The site on this rhodanese-like domain-containing protein from Actinomycetota posed a problem of polar recognition. Its helices and loops presented carboxylates, amides and exposed backbone, with only modest hydrophobic patches between them. Such groups are well solvated, so a binder must compensate for the water it displaces.

The target sequence was: MATEVSIDDLADAINHGAYVLDVREQEEYDEAHVPGVVLIPLGELEQRINEVEDGSRVFVICRSGARSLKGADILEANGIDAVSVAGGTMGWIDSGRATE

The starting binder, a 118-residue nanobody, was: EVQLVESGGGLVQPGGSLRLSCAASDYISSMRAVGWYRQAPGKGREFVAAINSRDYTAYADSVKGRFTISRDNSKNTVYLQMNSLRAEDTAVYYCAARVRRNRPYDYWGQGTQVTVSS

Predicted structure:
Amino acid sequence: MATEVSIDDLADAINHGAYVLDVREQEEYDEAHVPGVVLIPLGELEQRINEVEDGSRVFVICRSGARSLKGADILEANGIDAVSVAGGTMGWIDSGRATE
Amino acid sequence: EVQLVESGGGLVQPGGSLRLSCAASDYISSMRAVGWYRQAPGKGREFVAAINSRDYTAYADSVKGRFTISRDNSKNTVYLQMNSLRAEDTAVYYCAARVRRNRPYDYWGQGTQVTVSS
């Protein structure tokens, strides 16, 4: 099971230039998303694995945390260091942080 | 330079089994991941399974429960055990390696044909 990190951890990581992968569906992303995230829906991730930037730890986010755990596991199996953001985009919004 | 050589393909009846091997020219324990992809005629290359240096695995939904990826570091070989084969599994199977950080799967074998036909 992939390692989880908090919304506060994500915010700190973004301030330091972290790569953040959103594994929600396009429609969810269009409604609101964490600024600067790259979207690859979970069902497409295995086929699109080579699009993921592997320069540093990848932070995986979904709506509430369930899909991002699966996404992080996929990345780890493909040799990409990844963590899942607990609480997801809902948690980000609930913390009062900006979205795009 | 990493070289990957697949073997173990062939003709098999539906419901049958095959074990594919991917022999590497460099230590697989130092690779970030080794994966299997497949390509049927007229289709794009499709992810099948991957294993990393800590034995974490992932599988495409279409093969989950039927295929098992594993590795033997002493033989520098990664295996794909394919059980309960179906016609839709017919494809050329490629072994691929992700060796360096910031790089995709850069090293690919030439492929081995698997044909599932009655």

Residues were numbered sequentially along each chain, without an antibody numbering scheme. All structures and outcomes were computed, and none was confirmed by experiment. A script chose the replacements, all in the binder, and each design was compared with the baseline, the best design up to that point.

## Design 1: A33G/R101P

With A33G in CDR1 and R101P in CDR3, predicted binding was much weaker. A33 had rested against target N78, while R101 had lain against target G55 and hydrogen-bonded to its backbone. Glycine removes a methyl group and proline cannot donate a hydrogen bond, so either could have mattered. The variant could not be placed reliably.

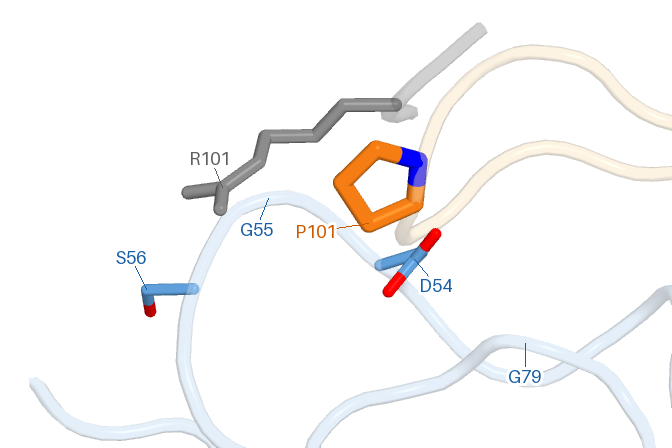
R101P is overlaid on the earlier pose near target D54, G55 and S56, with the old side chain gray, the new one orange and target residues blue. These views use one predicted model apiece and draw its polar contacts as dashes; the text goes by what most predictions agree on, which may be fewer bonds.

## Design 2: N52D/R98F

N52D in CDR2, paired with R98F in CDR3, scored far below the baseline. N52 had hydrogen-bonded to the backbone of target E76 and touched A77, and R98 had bonded to the target's N78 backbone and touched I80. Neither new side chain can donate to a backbone carbonyl, which may explain why no dependable pose emerged.

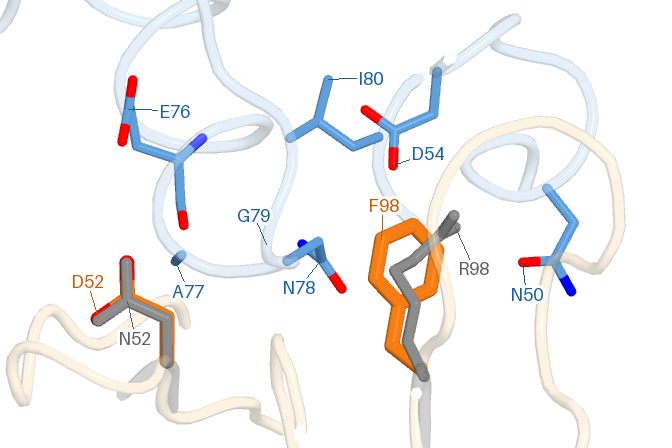
R98F and N52D are overlaid on the earlier pose near target E76, A77, N78 and I80.

## Design 3: Y59S/P104E

Y59S in CDR2 and P104E in CDR3 were together predicted to be very harmful. Y59 had only grazed target E46, whereas P104 had sat against target N50. The new pose was uncertain, although an added carboxylate would plausibly be unwelcome on this acidic surface.

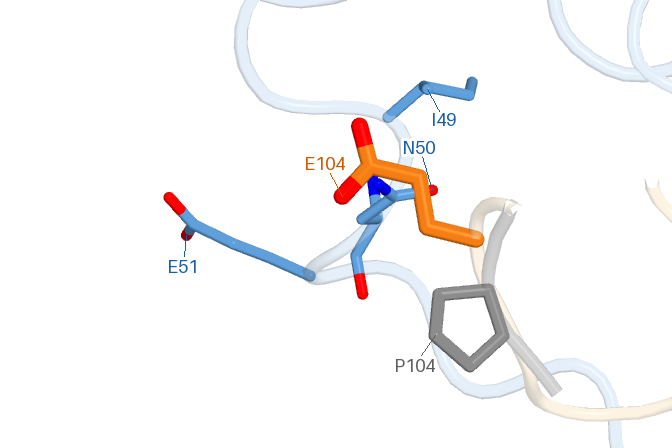
P104E is overlaid on the earlier pose beside target I49, N50 and E51.

## Design 4: I51K/R101Y

Combining I51K in CDR2 with R101Y in CDR3 greatly reduced predicted binding, leaving no trustworthy pose. I51 had scarcely reached target A77. This position usually faces a nanobody's core, where lysine would fit poorly. Tyrosine, meanwhile, lacked the charge and flexibility of the arginine that had bonded to target G55.

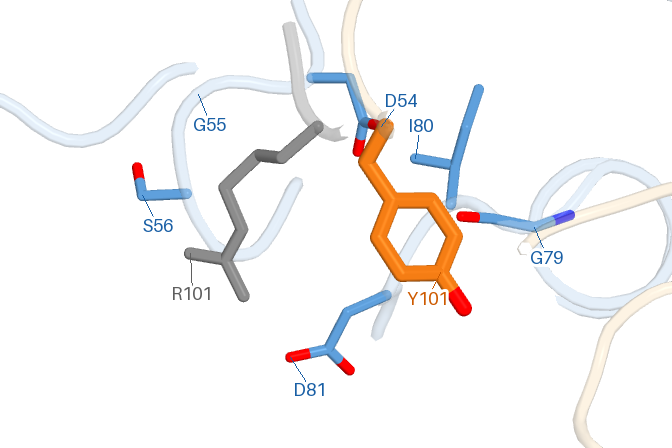
R101Y is overlaid on the earlier pose near target D54, G55 and S56.

## Design 5: N52K/R98N

The N52K/R98N variant, altered in CDR2 and CDR3, was far less likely to bind, by the model, and its position was unresolved. Both new side chains can donate hydrogen bonds, so geometry may have mattered. Lysine may have been too long for the backbone of target E76, and asparagine too short for that of N78.

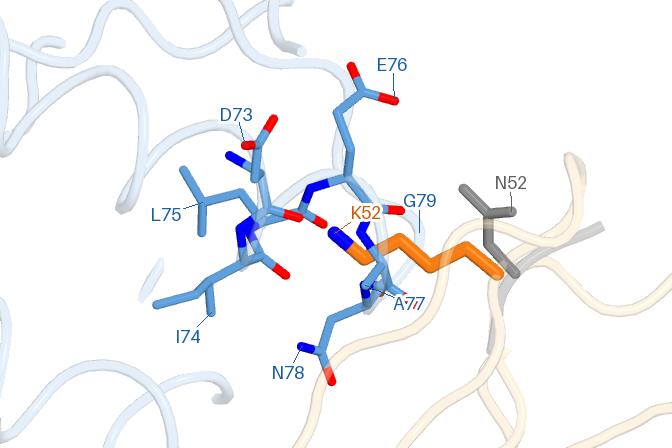
N52K is overlaid on the earlier pose near target E76, A77 and N78.

## Design 6: A50Y/I51R

Predicted binding fell sharply with the CDR2 replacements A50Y/I51R. A50 had made slight contact with target A77 and N78, and I51 with A77, so little direct interaction was at stake. No credible complex was obtained, perhaps because the larger side chains crowded the interface or disturbed the loop's base.

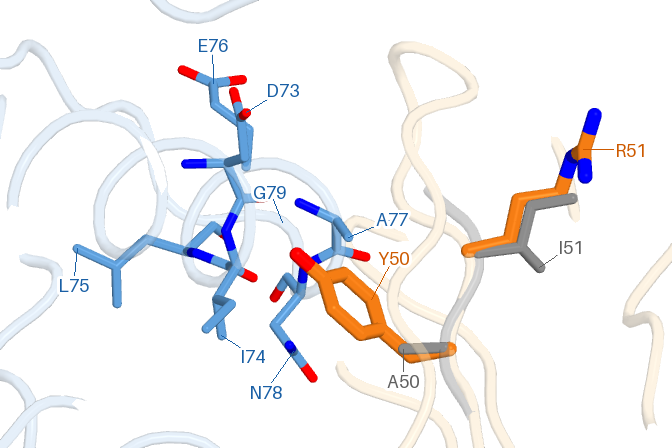
A50Y and I51R are overlaid on the earlier pose near target E76, A77 and N78.

## Design 7: I51M/N102E

I51M in CDR2 with N102E in CDR3 scored far below the baseline, with an unreliable pose. Methionine kept position 51, at the fringe of target A77, hydrophobic. N102 had hydrogen-bonded to the backbone of target G55, and glutamate would exchange its amide for a negative charge near target D54, a plausible but unisolated cause.

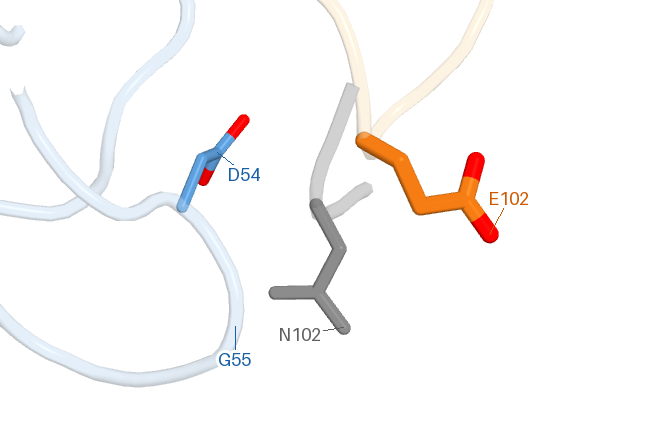
N102E is shown with target D54 and G55.

## Design 8: Y56N/Y59N

With Y56N/Y59N in CDR2, predicted binding was stronger, and this design became the baseline. Y56 had lain against target E76, whereas N56 only brushed E76 and A77. N59 remained as marginal to target E46 as the tyrosine had been. These contacts did not explain the gain, but neither aromatic ring appeared necessary.

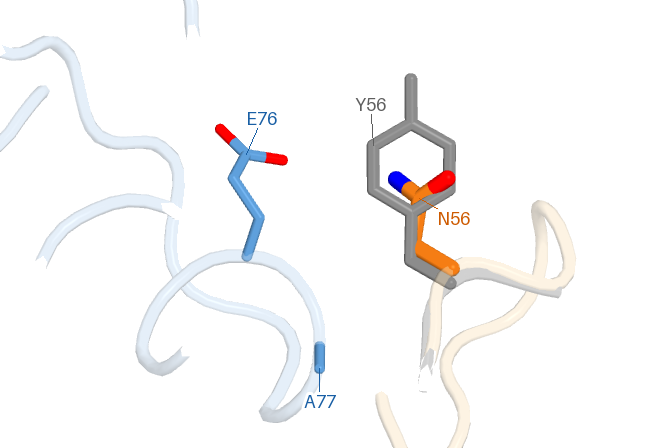
Y56N is shown with target E76 and A77.

## Design 9: N52Q/P104L

N52Q in CDR2 and P104L in CDR3 made predicted binding much weaker, and no pose could be trusted. In the baseline, N52 bonded to the backbones of target E76 and A77. Glutamine kept the amide but extended it by one carbon, possibly spoiling a close fit. Leucine also added bulk where proline had met target N50.

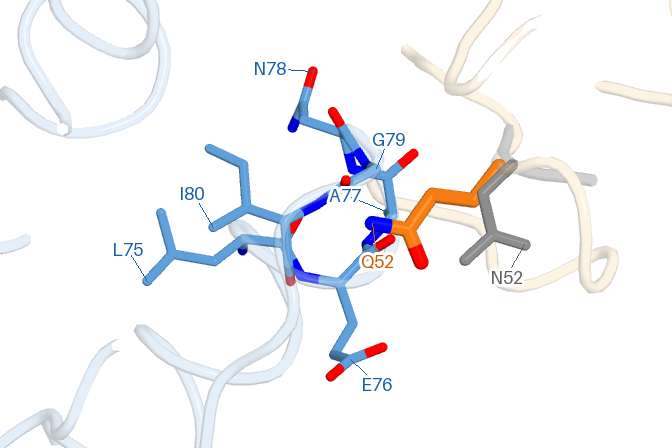
N52Q is overlaid on the earlier pose near target E76, A77 and N78.

## Design 10: N52E/R54T

The CDR2 pair N52E/R54T was predicted to be very harmful. The binder's R54 had formed a salt bridge with target E76, which threonine cannot make. Glutamate would also put a like charge where N52 had bonded to that residue's backbone. Repulsion may thus have replaced attraction, although the pose was too uncertain to show it.

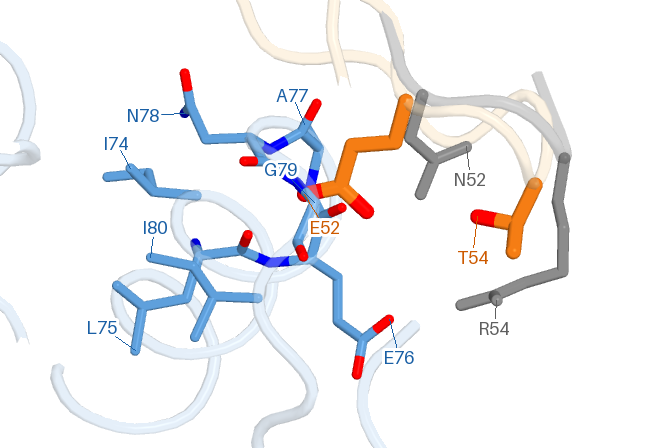
N52E and R54T are overlaid on the earlier pose near target E76 and A77.

## Design 11: A50P/P104G

A50P in CDR2 with P104G in CDR3 improved predicted binding, and both were carried forward. P50 pressed against target A77 and N78, which alanine had only skimmed, while G104 kept little of proline's contact with target N50. Elsewhere, binder A58 met target I74, and R98 and R101 gained hydrogen bonds to target N50 and the D54 backbone, respectively. Glycine may have let CDR3 settle, though proline's closer fit could also have contributed.

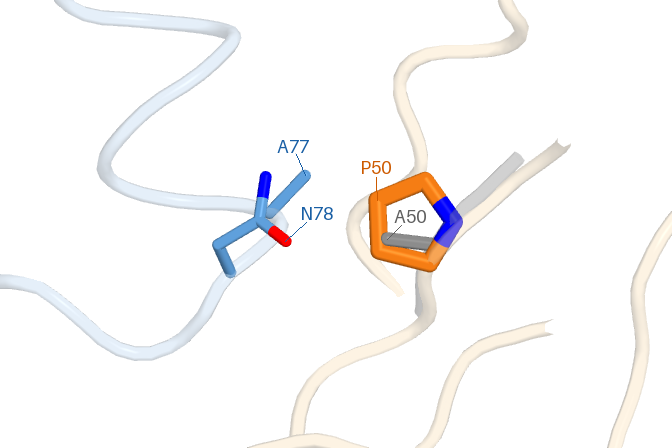
A50P is shown with target A77 and N78.

## Design 12: R32S/R98Y

Carrying R32S in CDR1 and R98Y in CDR3, the binder was much less likely to bind, by the model. Both arginines had formed salt bridges with target D54. R32 had also bonded to the target's G79 backbone, and R98 to its N50 and the N78 backbone. Neutral side chains could not pair with the carboxylate in that way, which probably contributed to the loss of a defined pose.

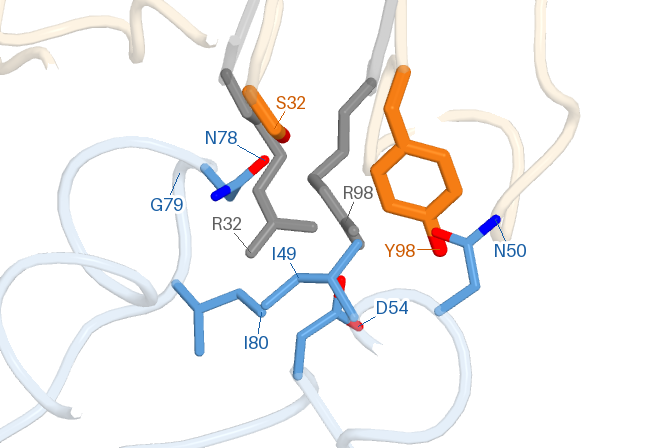
R98Y and R32S are overlaid on the earlier pose near target N50, D54, N78 and G79.

## Design 13: R32N/Y105F

R32N in CDR1 with Y105F in CDR3 scored far below the baseline and could not be positioned with confidence. Y105 had leaned on target I49 and N78, hydrogen-bonding to N78 and, through its backbone, to N50. Phenylalanine kept the ring but lacked the hydroxyl. Its effect could not be separated from the loss of R32's salt bridge to target D54.

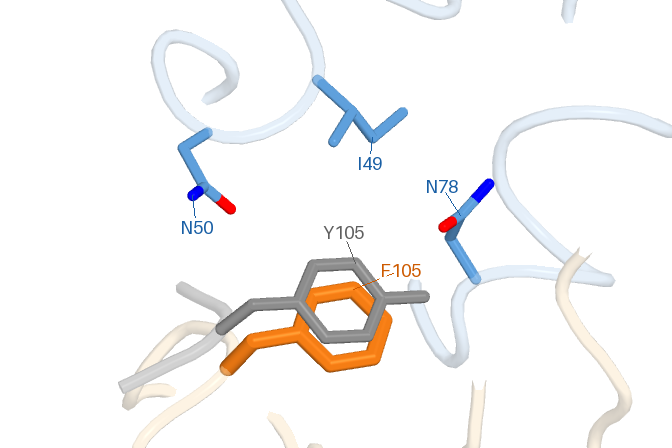
Y105F is shown with target I49, N50 and N78.

## Design 14: R32L/I51L

Predicted binding was greatly reduced by R32L in CDR1 and I51L in CDR2, with no reliable pose. I51L was a conservative change at a position that hardly met target A77. Leucine at 32 could bond to neither target D54 nor the G79 backbone, making it the likelier cause, although every variant at 51 had also fared poorly.

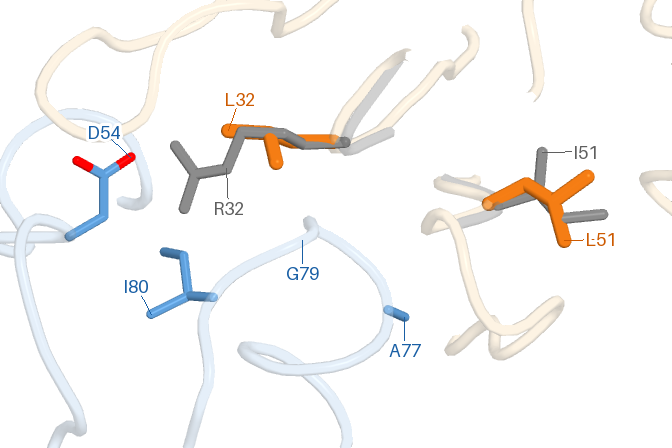
R32L and I51L are overlaid on the earlier pose near target D54, A77 and G79.

## Design 15: P50A/N56D

P50A/N56D in CDR2 was predicted to be helpful and became the baseline. The restored alanine kept contact with target N78, while D56 settled against target A77 despite the like charge of nearby E76. Binder N52 regained its backbone bond to A77, and R98 and R101 lay against target G79 and G55, respectively. Contacts of A58 with target I74 and Y105 with target I49 were lost. The gain may have reflected this reseating, and it showed that proline at 50 was dispensable.

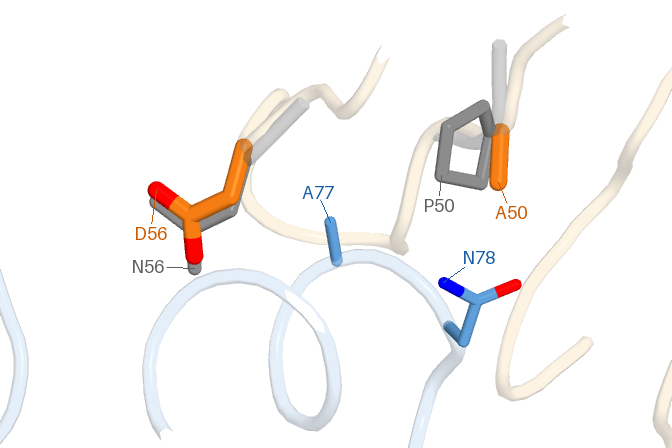
P50A and N56D are shown with target A77 and N78.

## Design 16: G104S/Y105V

With G104S/Y105V in CDR3, predicted binding was much weaker. Serine, like glycine, only skimmed target N50, but valine lost the tyrosine's hydrogen bonds to N50 and N78 and its contact with N78. Binder R32 also lost a bond to the target's D54 backbone, and R98 withdrew from G79 and I80. The tyrosine may therefore have supported its neighbours, although serine could also have restricted the loop.

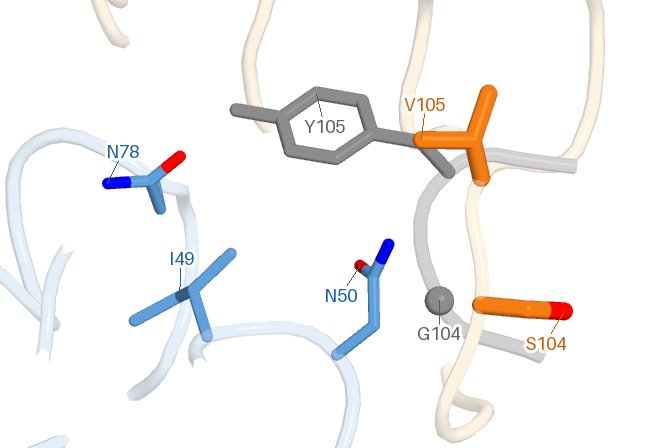
Y105V and G104S are shown with target I49, N50 and N78.

## Design 17: N102T/Y105H

The CDR3 pair N102T/Y105H scored far below the baseline. N102 had hydrogen-bonded to target D54 and G55, whereas threonine merely grazed D54. Histidine, though aromatic and polar, made no consistent contact in place of the tyrosine's bonds to target N50 and N78. Binder R32 gained contact with G79 but lost its bond to the D54 backbone, and R98 and R101 slipped from G79 and G55, suggesting a wider loosening.

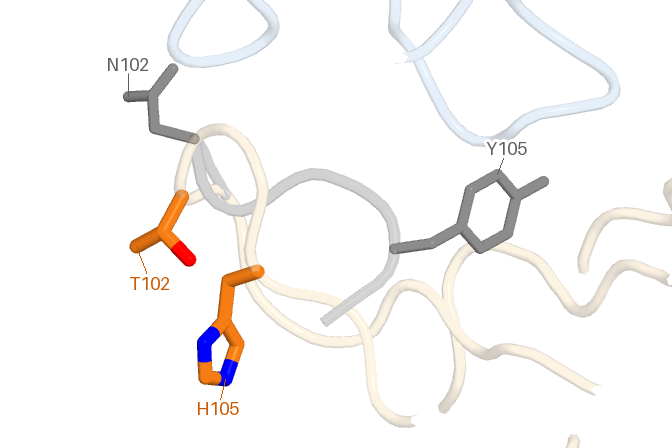
Y105H and N102T are shown with the old binder overlaid on the new pose, where no target residue is close enough to be drawn.

## The final design and the preferences of the site

Design 15 was the best overall. It differed from the start by Y56D/Y59N/P104G, had a confidently modelled interface, and was predicted to bind far more strongly.

Its sequence was: EVQLVESGGGLVQPGGSLRLSCAASDYISSMRAVGWYRQAPGKGREFVAAINSRDDTANADSVKGRFTISRDNSKNTVYLQMNSLRAEDTAVYYCAARVRRNRGYDYWGQGTQVTVSS

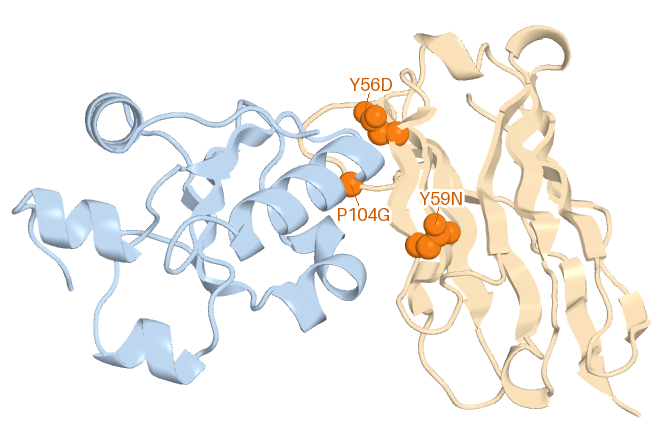
The final complex is shown with the target pale blue, the binder pale orange and the side chains that differ from the start as orange spheres.

The predictions favored long, positively charged donors facing the target's acidic residues and backbone. Binder R32 and R98 paired with target D54 and reached the N78 to G79 backbone, R101 bonded to the D54 backbone, and R54 paired with E76. They also favored asparagine at 52, against target E76 and A77, asparagine at 102, against D54 and G55, and tyrosine at 105, bridging N50 and N78. Small alanines at 33 and 50 fitted against target N78, while framework F47, never varied, covered target E46 and Q47.

The gains came with smaller polar residues at binder positions 56 and 59 and glycine at 104. Because replacements were always paired, individual contributions remained inferences. With that limit, the predictions argued against removing the arginines, replacing I51, altering N52, N102 or Y105, and adding bulk at 50 or 104. Negative charge was tolerated at 56, but accompanied large predicted losses at 52, 102 and 104.